# A minibinder against the ribonuclease P protein component

A tyrosine on one of the target's helices marks this site, in a patch of hydrophobic side chains surrounded by arginines and lysines. The target is the protein component of ribonuclease P from Desulfonatronovibrio, and the 72-residue minibinder meets it mainly with a four-stranded sheet.

Target: MVRLTYGRHLRITKRPLFQECYSRGRRYLTASFIIFIRPNDLPNFRLGIAVPGKVGTAVKRNRIKRLVRECFRLNQYQVKIKSDIVVVCKRKPGLENLNQAMVNNEIMTLLDRVARLKPGLDQS

Starting binder: EDEQKSKFFKINAKGMTEKEIIKKAKEMMKEMGVKENEYQMFEEEDKKAYYIFVEFKKDGITYLYIFQFKLQ

All structures and outcomes here are computed predictions, not laboratory measurements. Each trial makes one replacement in the binder and is compared with the parent, the best design so far.

## 1. Q4I

Q4I is expected to improve binding. Glutamine in the binder's N-terminal loop only grazes the target, whereas isoleucine packs against target R27 and L29 and makes a backbone hydrogen bond with R27. A hydrophobic, β-branched residue probably helps the loop lie along this target strand. The variant becomes the parent.

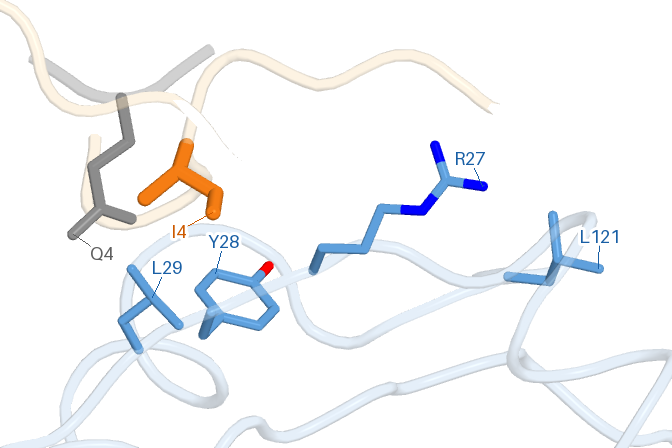
Q4I near target R27, Y28 and L29, with the old side chain gray, the new one orange and target residues blue. The close-ups each come from a single predicted structure, whose polar contacts are dashed; a bond that most other predictions lack is treated as absent in the text.

## 2. L64I

Predicted binding with L64I worsens. On the binder's fourth strand, isoleucine keeps leucine's contacts with target R27 and I34 and adds L29. However, binder D2 loses its hold on target Y28 and R113, so the altered branching may shift the neighboring loop. L64 stays.

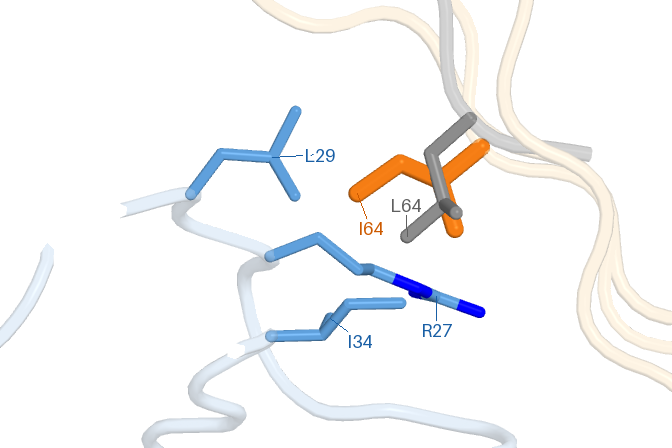
L64I with target R27, L29 and I34.

## 3. D2P

Given D2P, the variant is expected to surpass the parent in binding. Aspartate rests against target Y28, L110 and R113, forming a salt bridge with the last, while proline makes no consistent contact. The contacts do not explain the gain, though proline may usefully stiffen the loop. P2 is carried forward.

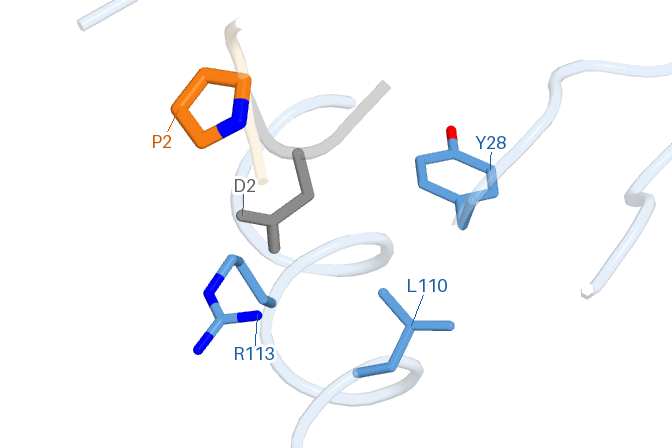
D2P with target Y28, L110 and R113.

## 4. D46K

D46K is expected to weaken binding. Aspartate on the second strand pairs with target R15 and hydrogen-bonds to Q19, but lysine only leans on target F18. Salt bridges from binder E44 to R15 and binder E18 to target K54 also disappear. A positive charge probably fits poorly on this basic surface, and D46 stays.

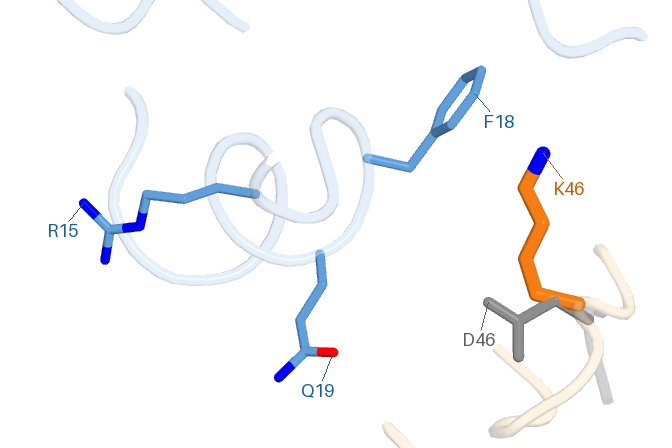
D46K with target R15, F18 and Q19.

## 5. F53L

Predicted binding with F53L worsens sharply. Phenylalanine on the third strand spans target Y22, I34 and F36, while leucine no longer reaches Y22. The full aromatic ring appears necessary to fill this hydrophobic patch. F53 is retained.

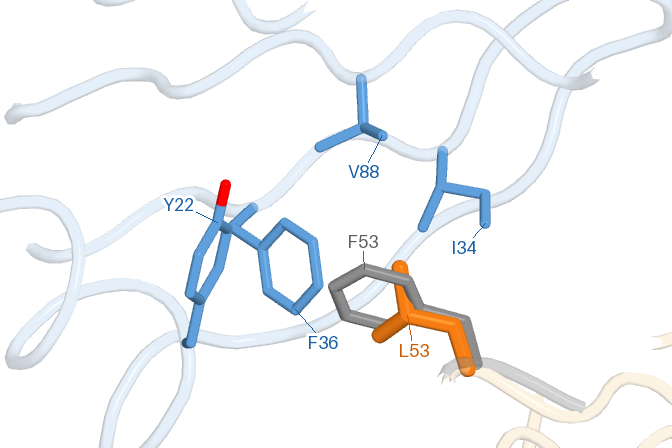
F53L with target Y22, I34, F36 and V88.

## 6. T62N

Given T62N, the variant is expected to bind less well than the parent. Both side chains merely brush target L29, so contacts offer no explanation. Asparagine favors strands less than threonine does and may unsettle the binder's fourth strand. T62 stays.

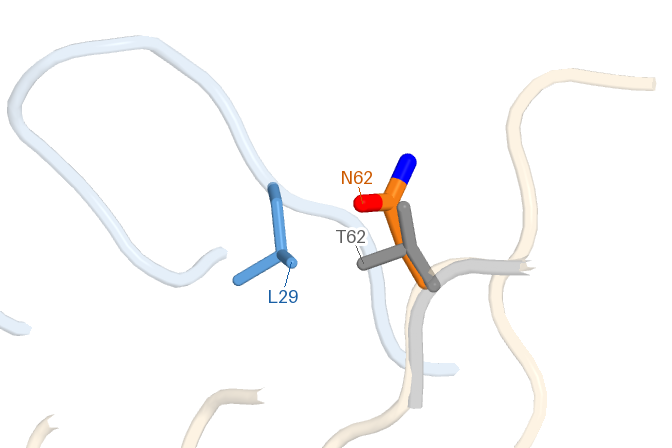
T62N beside target L29.

## 7. F42E

F42E is expected to leave binding about as it is. Like phenylalanine, glutamate on the second strand lies against target K90 and R91, and it adds a salt bridge to R91 and a hydrogen bond to that residue's backbone. These polar gains may only offset the loss of the ring. The parent keeps F42.

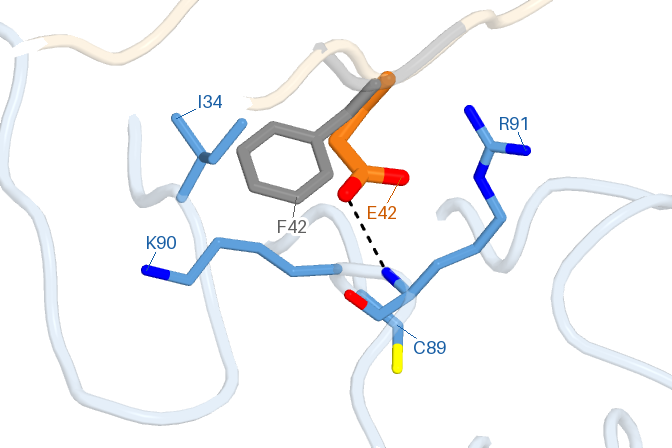
F42E with target I34, K90 and R91.

## 8. I4V

Predicted binding with I4V improves. Valine preserves the packing on target R27 and L29 and makes the backbone hydrogen bond to R27, which isoleucine shows less consistently. Binder E3 also gains contacts with target R26 and R27. The smaller side chain probably lets the loop settle closer, and V4 joins the parent.

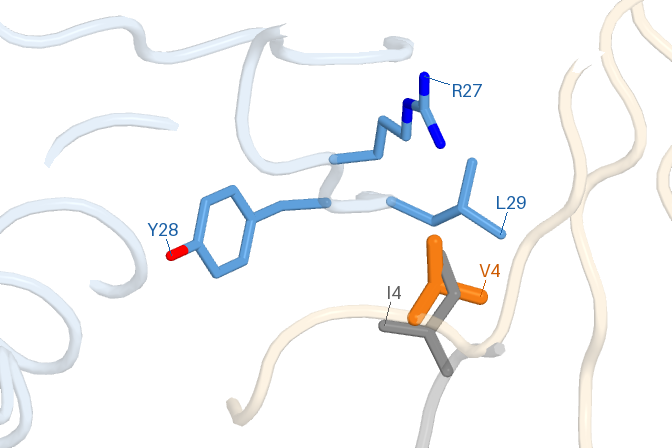
I4V with target R27, Y28 and L29.

## 9. E3Q

Given E3Q, the variant is expected to bind about as well as the parent. Either loop residue lies along target R26, R27 and Y28 and hydrogen-bonds to the R27 backbone. Despite the nearby arginines, the negative charge seems dispensable. E3 remains.

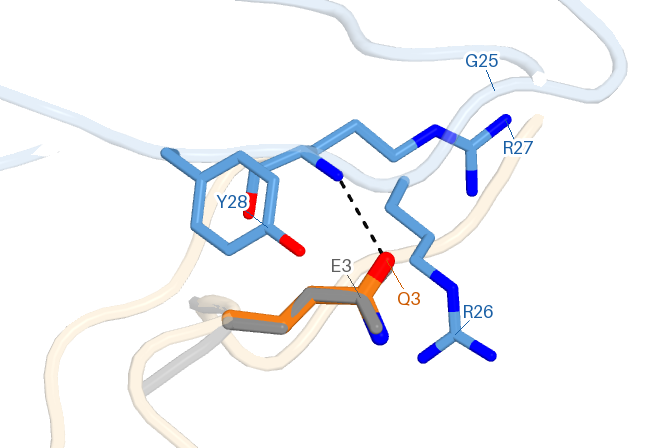
E3Q with target R26, R27 and Y28.

## 10. V4E

V4E is expected to weaken binding. Glutamate keeps valine's backbone bond and contacts and also touches target Y28, but binder E3 loses its packing on target R27. The carboxylate forms no salt bridge and is probably a poor neighbor for hydrophobic L29. V4 stays.

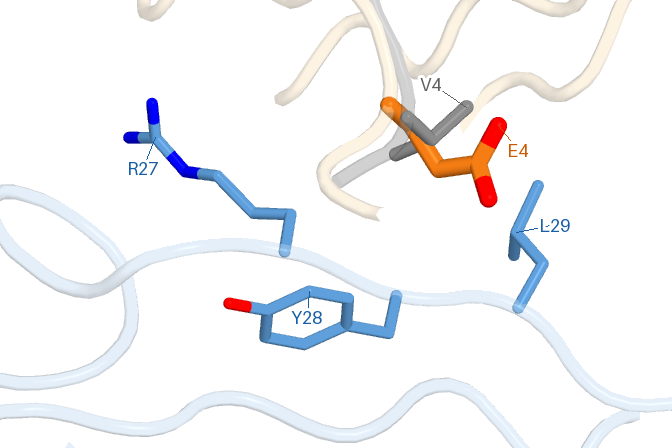
V4E with target R27, Y28 and L29.

## 11. E55A

Predicted binding with E55A holds about steady. Glutamate on the third strand packs against target L29 and pairs with K90, whereas alanine hardly reaches L29 and cannot form the salt bridge. Those contacts seem to add little, or new packing by binder S6, F42 and E43 compensates. The parent keeps E55.

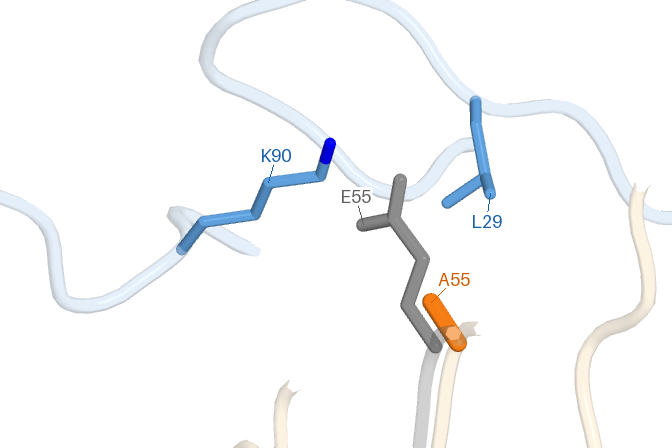
E55A with target L29 and K90.

## 12. E55D

Given E55D, the variant is expected to fall short of the parent in binding. Aspartate keeps the salt bridge to target K90 but loses L29. Since alanine gives up nearly all of both without penalty, lost packing is an unlikely explanation. Aspartate's poor fit to strands, or a charge held close to the backbone, is more plausible. E55 stays.

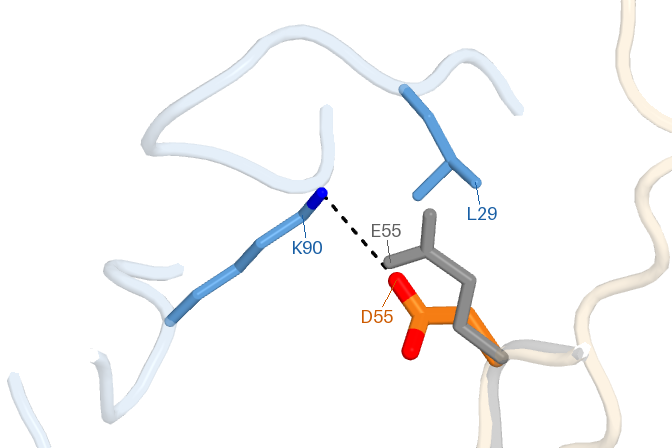
E55D with target L29 and K90.

## 13. F42Y

F42Y is expected to improve binding. Phenylalanine lies on target K90 and R91, while tyrosine lies on K90 and I34, at the edge of the hydrophobic patch. With glutamate no better than phenylalanine, a ring with a polar tip may best suit this border between nonpolar and charged surface. Y42 is carried forward.

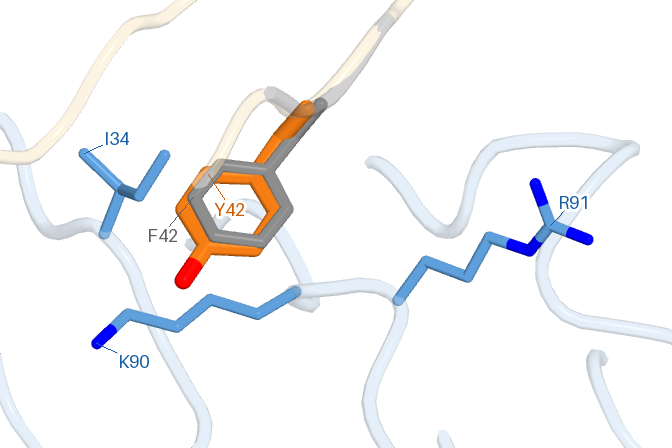
F42Y with target I34, K90 and R91.

## 14. V4W

Predicted binding with V4W worsens greatly. Tryptophan retains the backbone bond to target R27 and the contact with L29, but its packing moves from R27 to Y28. The indole is probably too bulky for the space valine fills. V4 stays.

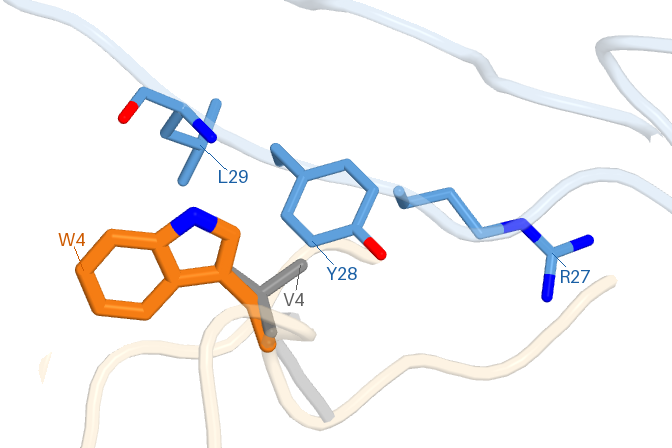
V4W with target R27, Y28 and L29.

## 15. I66F

Given I66F, the variant is expected to bind more weakly than the parent. Isoleucine on the fourth strand packs against target R27 and F36. Phenylalanine leaves both for target Y22, which binder F8 then no longer touches, suggesting that the rings compete for room. I66 is retained.

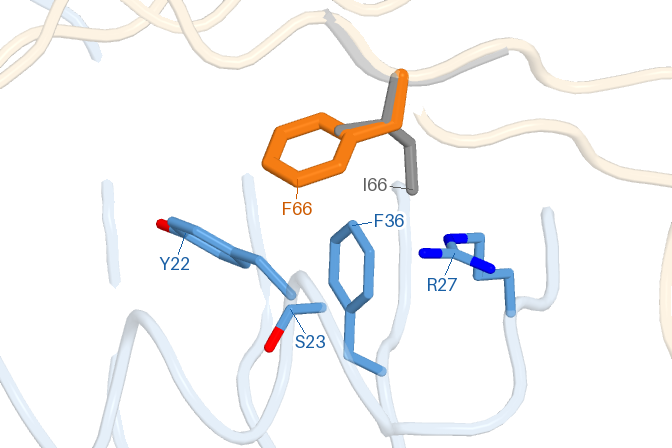
I66F with target Y22, R27 and F36.

## 16. F8W

F8W is expected to leave binding essentially unchanged. Both rings reach from the first strand to target Y22 and S23. There appears to be room for a larger aromatic, but nothing more for it to grip. F8 remains.

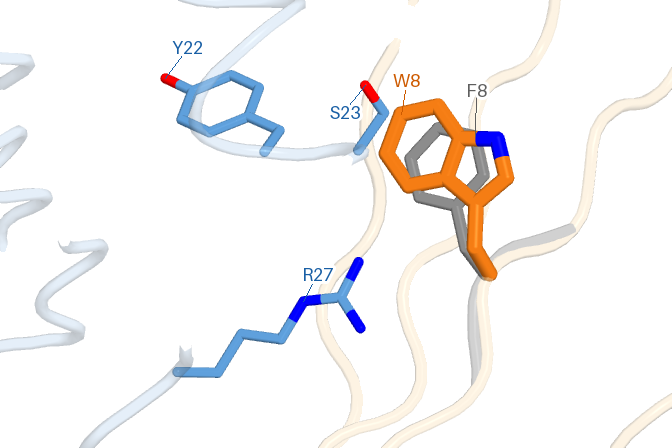
F8W with target Y22, S23 and R27.

## 17. V4Y

Predicted binding with V4Y drops steeply. Tyrosine touches only target Y28, giving up valine's backbone bond to R27 and its packing on R27 and L29. Binder S6 also loses its hydrogen bond to R27. As with tryptophan, bulk is the likely problem, and V4 stays.

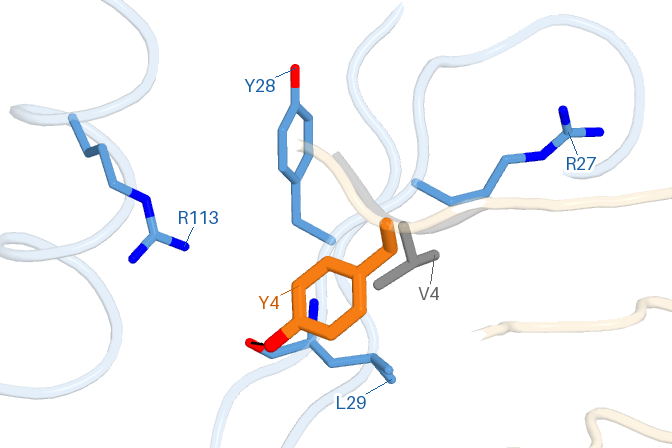
V4Y with target R27, Y28 and L29.

## 18. E18K

Given E18K, the variant is expected to roughly equal the parent in binding. Glutamate on the binder's helix forms a salt bridge with target K54, while lysine finds no lasting contact. This peripheral pair seems to contribute little. The parent keeps E18.

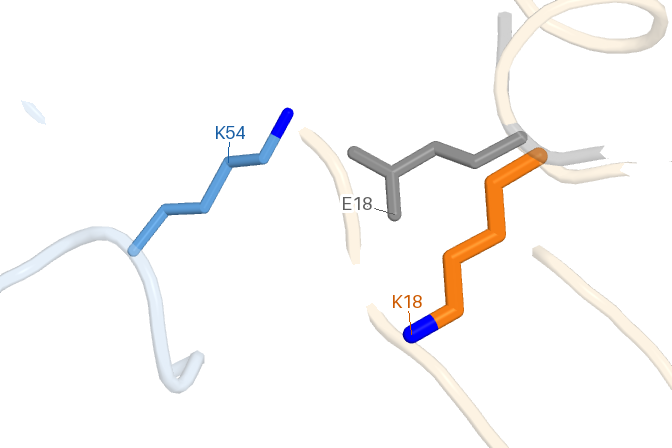
E18K beside target K54.

## The resulting design

The best design is the variant from trial 13, which differs from the start by D2P, Q4V and F42Y. It is predicted to bind far better than the starting binder, and its interface is modelled with confidence.

Final binder: EPEVKSKFFKINAKGMTEKEIIKKAKEMMKEMGVKENEYQMYEEEDKKAYYIFVEFKKDGITYLYIFQFKLQ

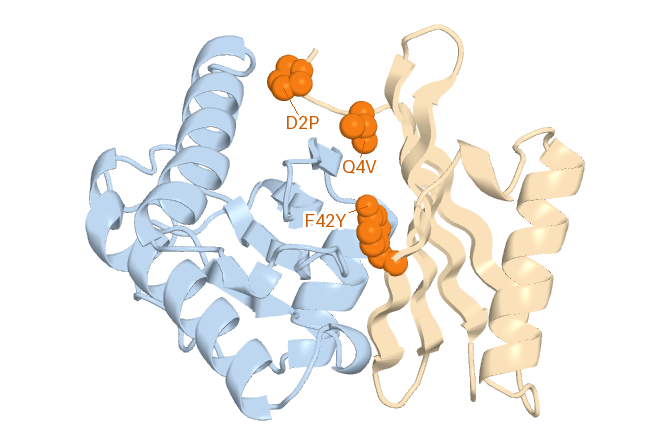
The final complex, with the target pale blue, the binder pale orange and the side chains that differ from the start as orange spheres.

## What this target wants

The predictions favor a closely fitted hydrophobic center. Binder F53 covers target Y22, I34 and F36, and shrinking it to leucine is very costly. Beside it, leucine is preferred to isoleucine at binder position 64, and isoleucine to phenylalanine at 66. Position 8 accepts phenylalanine or tryptophan against target Y22, while position 42 does best with tyrosine against target I34 and K90.

Along the target strand bearing R27 and L29, the predictions favor a small, β-branched hydrophobic residue at binder position 4, with its backbone bonded to R27. Valine leads isoleucine, glutamate is worse than valine, and large aromatics are far worse. Proline is favored at position 2, where it lies against target Y28 and L117 in the final model.

Salt bridges count for less than this basic surface suggests. Those from binder positions 18 and 55 can be removed with little predicted effect, and adding one at 42 brings no clear gain. The predictions still argue against lysine at 46, near target R15, and against aspartate at 55 or asparagine at 62, both of which may disturb the binder's strands.